# Reading a Minibinder Interface Swap by Swap: DNA Polymerase Subunit Beta from Cyanophyceae

The target is DNA polymerase subunit beta from Cyanophyceae, possibly one domain of it, and the binder is a 78-residue minibinder. All structures and binding outcomes here were computed, none measured.

Target sequence: MAIALQLEPKLLSRLSTQTATERSSLEAALVNFCQRWQIEEFYLFGSVLRDDFRSDSDIDVMVKFLPHARWGFEIVDIQEELEQLFGRKVDLLTKASIEGSHNWIRRKEILGTARLLYVSG

Starting binder sequence: DDLDDQREAFRILREMKKILDAAFAAVDEAADDGDDDDEEEELRKRVIAFFLKSFADEMKRARDKLGLPDFDEYFRNR

Predicted complex (target, then binder):
């Protein structure tokens, strides 16, 4: 299993308002989270990656689950755990739902600008 | 907008999960006096069957919008 999580300081501060020690803890917590929820790929997209991100902005997250994941109602638990981890509201989407979207402009924009934070081996 | 549809699907799942959790909590409370694991499991199965029947359309729409597995399969593995 190969895991690469690289957070620039600006992005890390948006995901947490805490110290550098807590930044290491955040990265470790995110890896643990993705492993527990069988996440193959974890992305950020939307305003969190742009200069128009506000203190009251939601964090837009897109995930791809491993092929054997069979989550149903747990997707609610996953979103809530992310909200606890980031300390703010999270809009959670699946990569499958974005790839299947008929809105090709939105699909292209999200998939073309999303920032990969975690990938499983 | 597909993003709004996906957010609405999440909201629906959250509300349905609240209903399901409350029903399971009631099953757990009812079973405490008897402490029969088989009786509790039967009550849970009846809750699941009623829930699937009552919210079939809502669950299908949410499943399709979020790319989730069939909820019959979901409950079989839990």
């Amino acid at each position: 299993m190969a895991i690469a999580l690289q957070l620039e300081p600006k992005l890390l501060s948006r995901l947490s308002t805490q110290t550098a020690t807590e930044r290491s803890s955040l990265e470790a917590a995110l890896v643990n989270f993705c492993q527990r929820w069988q996440i193959e790929e974890f992305y950020l997209f939307g305003s969190v990656l742009r200069d128009d991100f506000r203190s009251d902005s939601d964090i837009d997250v897109m995930v791809k689950f491993l092929p054997h994941a069979r989550w149903g109602f747990e997707i609610v638990d996953i979103q809530e755990e992310l909200e606890q981890l980031f300390g703010r509201k999270v809009d959670l989407l699946t990569k499958a739902s974005i790839e299947g979207s008929h809105n090709w402009i939105r699909r292209k924009e999200i998939l073309g600008t999303a920032r990969l934070l975690y990938v499983s081996g | 907008d597909d993003l709004d549809d996906q957010r609405e699907a999440f909201r629906i799942l959250r509300e349905m999960k609240k209903i399901l959790d409350a029903a399971f909590a009631a099953v757990d409370e009812a079973a405490d006096d008897g402490d029969d694991d088989d009786e509790e499991e039967e009550l849970r199965k009846r809750v699941i069957a009623f829930f699937l029947k009552s919210f079939a359309d809502e669950m299908k729409r949410a499943r399709d919008k979020l790319g989730l597995p069939d909820f019959d399969e979901y409950f079989r593995n839990r």

## The site and the starting design

The target offered a greasy patch with charge around it. Its Phe73 was the hub, with Ile75 and Val76 nearby on the same helix. Strand residues Leu92 and Leu93 extended the oily surface, while Arg70, Asp77, Asp91 and Arg106 supplied charge.

The binder was built from three helices. Helix 1 ran across most of the site: its Leu13, Met16 and Leu20 met target Phe73, its Phe10 met Ile75 and Leu92, and its Lys17 paired with Asp77. Helix 2 added Phe51 against Phe73. Helix 3 and the loops beside it covered target residues Arg70 to Glu74.

Each design below was compared with the template, meaning the best design so far. A swap was carried forward only if its design became the new template.

## Tyr74Phe

With Tyr74Phe, the association of binder and target was predicted to hold about level, so the template stayed as it was. Tyr74, on helix 3, had rested against target Gly72, Phe73 and Glu74 and hydrogen-bonded to Glu74. Phe74 kept the first two contacts but lost the hydrogen bond. The retained aromatic ring may explain why so little changed.

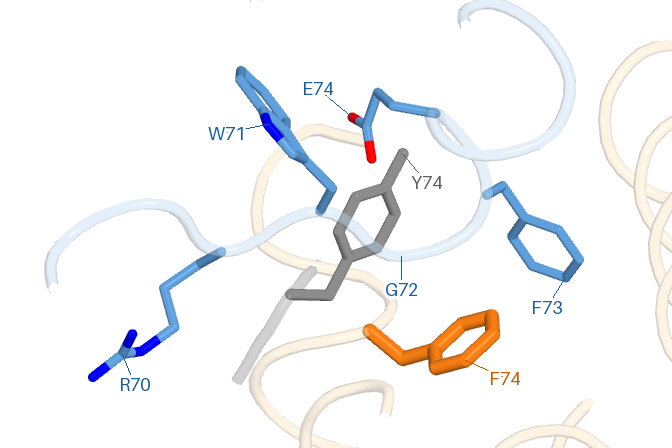
Close-up of Tyr74Phe, with the old side chain in gray, the new one in orange, and target residues Arg70, Trp71, Gly72, Phe73 and Glu74 in blue. Dashes in these pictures mark polar contacts in a single prediction; the text goes by what most predictions agree on, which may be fewer bonds.

## Phe71Ser

If Phe71Ser went ahead, the template was expected to be matched as a binder, not beaten; the swap was not kept. Phe71, also on helix 3, had covered target Gly72 and Phe73. The small, polar Ser71 made no steady contact with the target. The contacts alone would suggest a loss, and they don't explain why none was predicted. Perhaps the many other side chains around target Phe73 were enough.

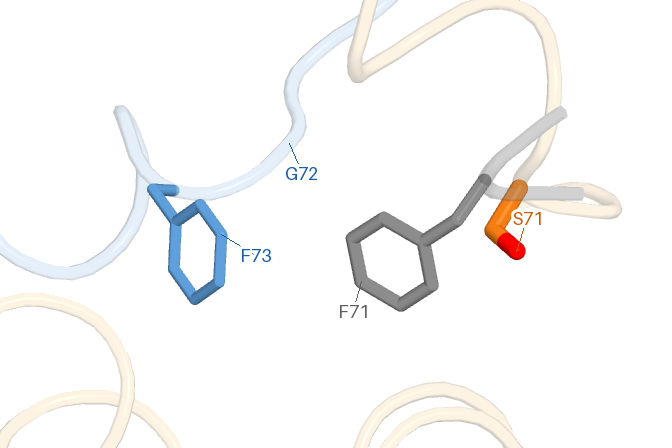
Close-up of Phe71Ser beside target residues Gly72 and Phe73.

## Gln6Asn

The effect of Gln6Asn on target engagement was predicted to be a large improvement, and this design became the new template. Gln6, on helix 1, had lain against target Leu93 and hydrogen-bonded to Ser97 and Arg106. Asn6 gave up those two bonds, stayed against Leu93, and used its side chain to hydrogen-bond to the backbone of Leu92. The shorter amide probably suited that backbone better. Nearby, binder Arg7 added a salt bridge with target Asp58.

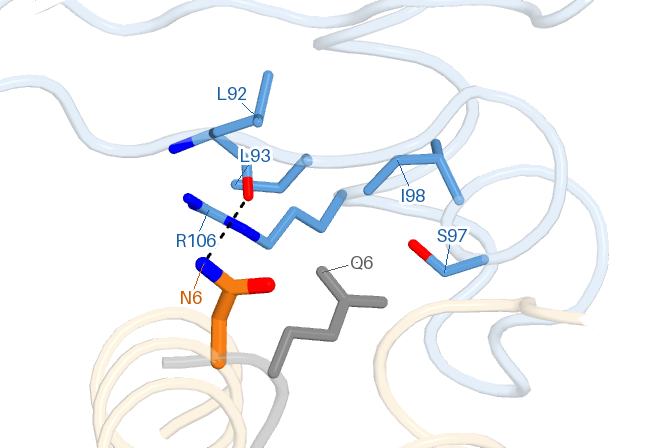
Close-up of Gln6Asn with target residues Leu92, Leu93, Ser97, Ile98 and Arg106.

## Tyr74Phe, now alongside Asn6

The Tyr74Phe variant, retried on the new template, probably bound about as strongly, by the model's estimate; the template was unchanged. Tyr74 now also touched target Trp71. Phe74 lost that contact and the hydrogen bond to Glu74, yet still covered Gly72 and Phe73. As before, the ring seemed to matter more than the hydroxyl.

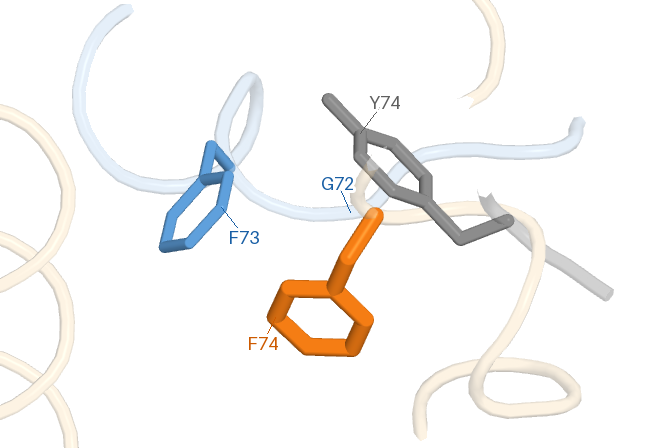
Close-up of Tyr74Phe, with the old binder laid onto the new pose, near target residues Gly72 and Phe73.

## Ala62Val

With Ala62Val, the association was predicted to improve plainly, and the design became the template. Position 62 is on helix 2 and touched no target residue before or after the swap. The one new contact was elsewhere, between binder Leu13 and target Val76. The contacts don't explain the gain; a larger hydrophobic side chain might have steadied the binder itself, but that is only a possibility.

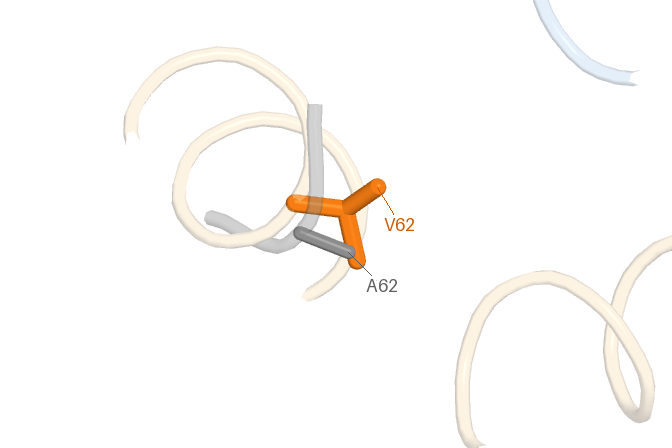
Close-up of Ala62Val, where no target residue is close enough to be drawn.

## Leu3Phe, Met16Lys and Phe75Tyr

If Leu3Phe, Met16Lys and Phe75Tyr went ahead together, the template was predicted to remain much the better binder, so all three were dropped. On helix 1, Leu3 had rested against target Asp91, whereas Phe3 only grazed Asp60 and Arg106. Lys16 still lay along Phe73, as Met16 had. On helix 3, Tyr75 had only a faint hold on Phe73, where Phe75 had sat firmly. Weakened hydrophobic contact may have contributed, but the design cannot say which swap did the harm.

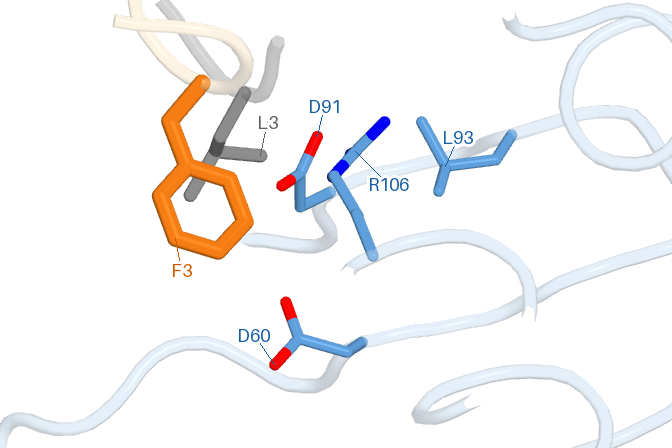
Close-up of Leu3Phe with target residues Asp60, Asp91, Leu93 and Arg106.

## Glu73Ser

The effect of Glu73Ser on target engagement was a predicted reduction, and the template stayed. On helix 3, binder Glu73 had formed a salt bridge with target Arg70. Ser73 replaced it with a side-chain hydrogen bond to that residue's backbone. Neighboring Tyr74 also lost its contacts with Trp71 and Gly72 and its hydrogen bond to Glu74. The likeliest reason is the lost charge pairing: serine cannot balance an arginine.

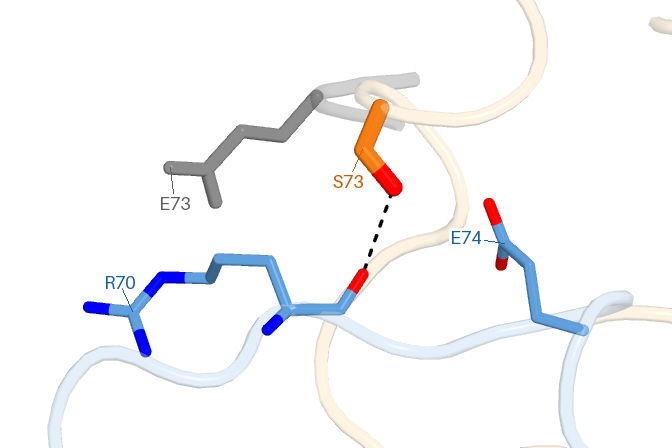
Close-up of Glu73Ser, with the old binder laid onto the new pose, near target residues Arg70 and Glu74.

## Leu68Ile

The Leu68Ile variant probably bound far less strongly, according to the prediction, and was not kept. Leu68 sits in the loop before helix 3, and both it and Ile68 touched target Gly72 and Ile75. The differences lay next door: binder Glu73 lost its salt bridge with Arg70, and Tyr74 lost Trp71 and Gly72. The altered side-chain shape may have disturbed how helix 3 settled.

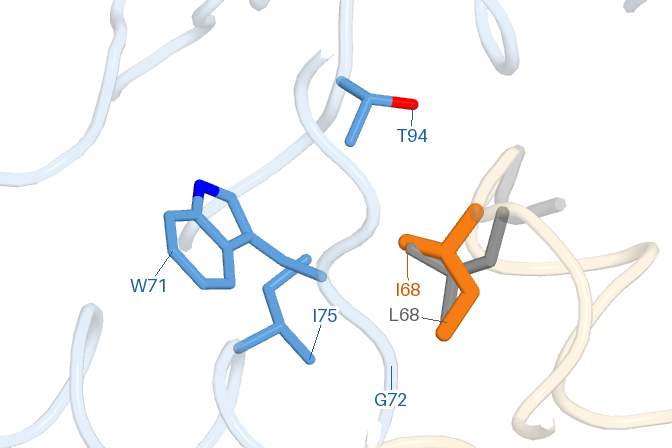
Close-up of Leu68Ile with target residues Trp71, Gly72, Ile75 and Thr94.

## Asp2Ile, Phe10Met and Lys65Val

With Asp2Ile, Phe10Met and Lys65Val combined, the association was predicted to improve plainly, and all three entered the template. At the start of helix 1, Ile2 lay against target Ser101 and Arg106, where Asp2 had touched only Arg106. Farther along, Met10 gave up Leu92 for Val76 while keeping Ile75 and Gln79. On helix 2, Val65 gained a hydrogen bond from its own backbone to Ser97, where Lys65 had made only slight contact. Binder Leu3 now also reached Phe45 and Leu93. More hydrophobic contact may have helped, but the credit cannot be divided.

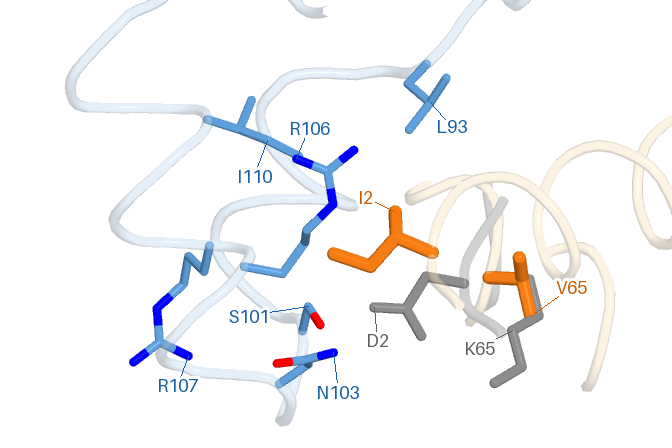
Close-up of Asp2Ile and Lys65Val with target residues Leu93, Ser101, Asn103, Arg106, Arg107 and Ile110.

## Val65Thr, Pro69Asn and Glu73Ser

If Val65Thr, Pro69Asn and Glu73Ser went ahead together, the template was expected to remain the better binder, and it did not change. Thr65 lost the backbone hydrogen bond to target Ser97. In the loop, Asn69 had a looser hold on Arg70 than Pro69. Ser73 again lost the salt bridge with Arg70, though it hydrogen-bonded to that residue's backbone and to Glu74. Glu73Ser had already looked harmful alone, so it may have contributed here; the shares of the other two are unknown.

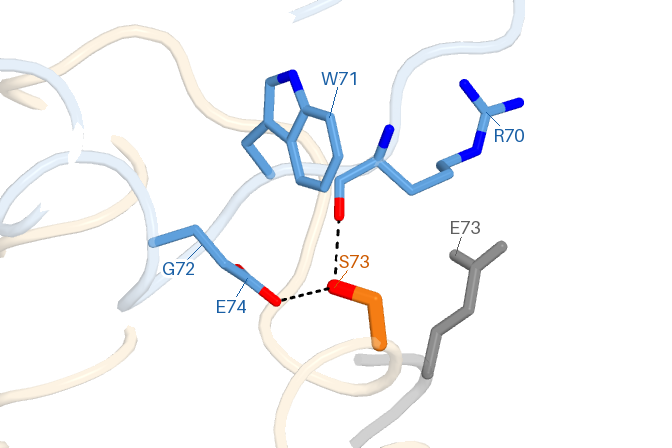
Close-up of Glu73Ser, with the old binder laid onto the new pose, near target residues Arg70, Trp71, Gly72 and Glu74.

## Leu3Ala, Lys17Arg and Phe71Gln

The combined effect of Leu3Ala, Lys17Arg and Phe71Gln on target engagement was a large predicted reduction, so none was carried forward. On helix 1, Leu3 had touched target Phe45, Asp60, Asp91 and Leu93; Ala3 held none of them steadily. Arg17 kept Lys17's salt bridge with Asp77 and added a hydrogen bond to the backbone of Phe73. On helix 3, Gln71 lost Phe71's cover of Gly72 and Phe73. Lost hydrophobic surface is a plausible cause, though no single swap can be blamed.

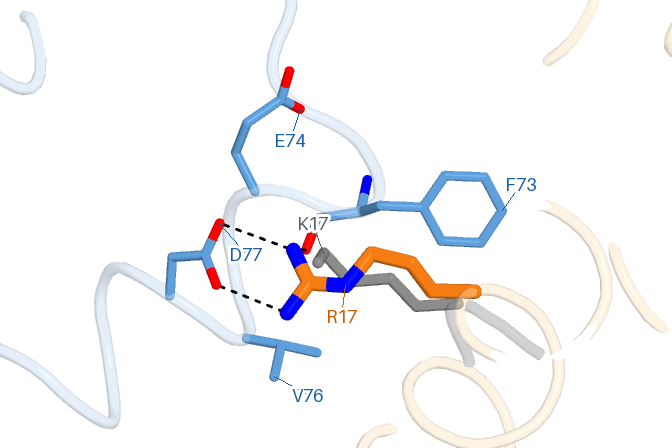
Close-up of Lys17Arg with target residues Phe73, Glu74, Val76 and Asp77.

## Leu66Ile

The Leu66Ile variant probably bound about as strongly, by prediction, and the template stood. Position 66, on helix 2, met the target through a hydrogen bond from its own backbone to Thr94. Ile66 made the same bond, which fits the level result: the contact did not depend on the side chain.

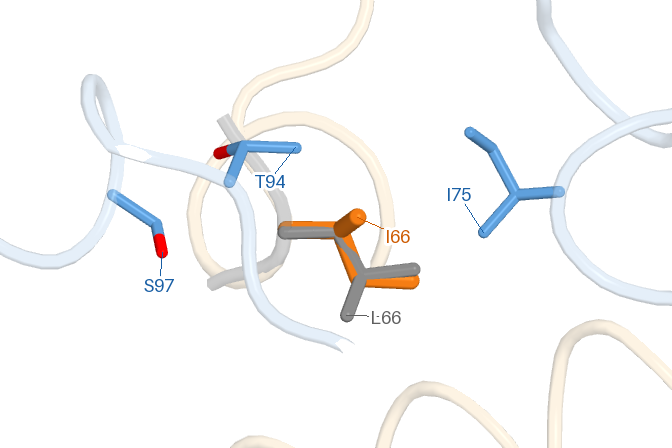
Close-up of Leu66Ile with target residues Ile75, Thr94 and Ser97.

## Asn6Leu

With Asn6Leu, the association was predicted to deteriorate plainly, so Asn6 stayed. Leu6 still rested against target Leu93 but lost the side-chain hydrogen bond to the backbone of Leu92. New contacts appeared nearby, including a salt bridge between binder Asp1 and target Arg106, without rescuing the prediction. The probable reason is polarity: leucine's side chain cannot hydrogen-bond.

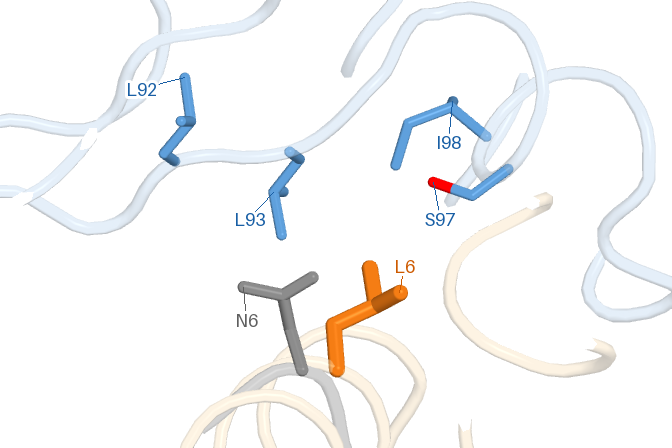
Close-up of Asn6Leu with target residues Leu92, Leu93, Ser97 and Ile98.

## Leu3Tyr

If Leu3Tyr went ahead, the template was expected to be matched as a binder, and it was left unchanged. Tyr3 kept Leu3's contacts with target Phe45 and Asp60 but lost those with Asp91 and Leu93. It also gained a hydrogen bond to Asp60, which may have offset the loss.

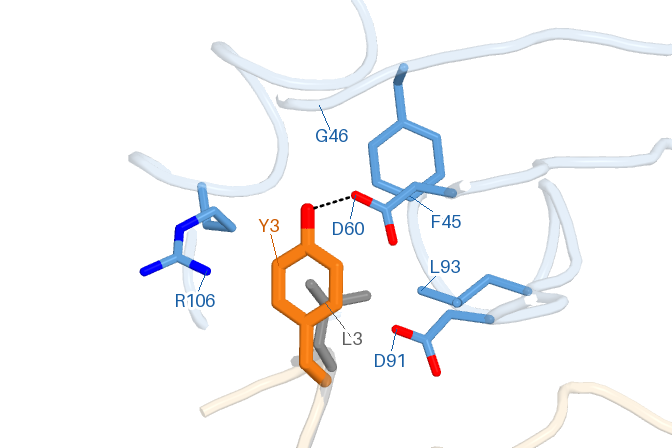
Close-up of Leu3Tyr with target residues Phe45, Gly46, Asp60, Asp91, Leu93 and Arg106.

## Arg14Ala

The effect of Arg14Ala on target engagement was predicted to be negligible, and Arg14 remained in the template. This helix 1 residue had touched target Val76 and formed a salt bridge with Glu80. Ala14 kept only the Val76 contact. The salt bridge apparently added little to the predicted binding.

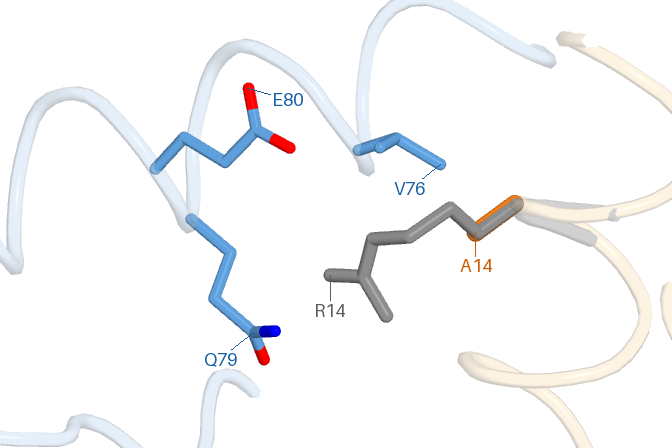
Close-up of Arg14Ala with target residues Val76, Gln79 and Glu80.

## Leu13Trp, Met16His and Lys17Leu

The variant joining Leu13Trp, Met16His and Lys17Leu probably bound far less strongly, by the model's reckoning, and was set aside. All three positions are on helix 1. Trp13 exchanged Leu13's contact with target Val76 for Gly72 and a hydrogen bond to that glycine's backbone, while keeping Phe73. His16 still met Phe73. Leu17 kept Phe73 and Val76 but lost the salt bridge with Asp77. That missing charge pair may have hurt, but the swaps were not separated.

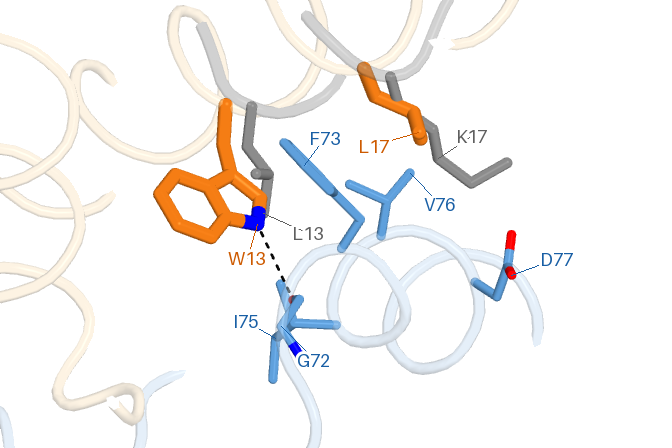
Close-up of Leu13Trp and Lys17Leu with target residues Gly72, Phe73, Ile75, Val76 and Asp77.

## The best design

The overall best was the template carrying Asp2Ile, Gln6Asn, Phe10Met, Ala62Val and Lys65Val, predicted to bind far better than the starting design.

Final binder sequence: DILDDNREAMRILREMKKILDAAFAAVDEAADDGDDDDEEEELRKRVIAFFLKSFADEMKRVRDVLGLPDFDEYFRNR

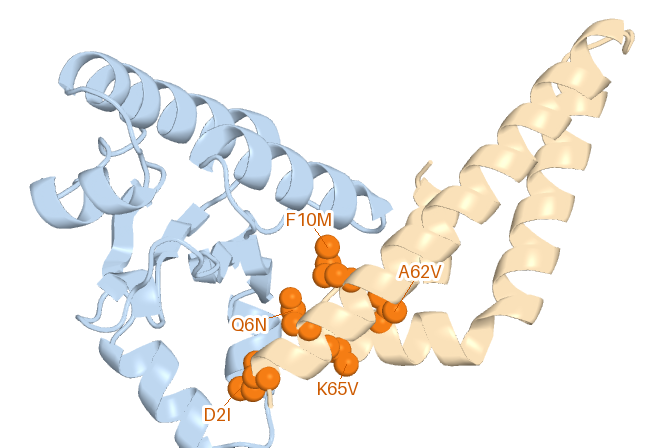
The whole final complex, with the target in pale blue, the binder in pale orange, and the side chains that differ from the start as orange spheres.

## What this target wants from a binder

The predictions favor a helix 1 that lays hydrophobic side chains along target Phe73, Ile75 and Val76, with a polar one where it meets the strand. Position 6 is the clearest case. Asparagine, bonding to the backbone of Leu92, was favored over both the longer glutamine and the greasy leucine.

Near target Arg70, they favor a negative charge at binder position 73; serine was worse alone and again in company. They also favor leucine at position 68, since even the closely related isoleucine fared far worse.

Other positions looked forgiving. Phenylalanine served for Tyr74 twice, alanine for Arg14, isoleucine for Leu66 and tyrosine for Leu3. Serine at position 71 was tolerated in the starting design, though it was never retested in later templates. Valine at position 62 helped without touching the target, a reminder that not every gain shows in the contacts.

Some lessons stay tentative. Ile2, Met10 and Val65 arrived together, so their separate worth is unknown. The predictions give reason for caution about trimming Leu3 to alanine, or replacing Leu13, Met16 and Lys17 together, but those swaps were judged only in groups. What they most clearly advise against is removing the charge at position 73, or the hydrogen-bonding side chain at position 6.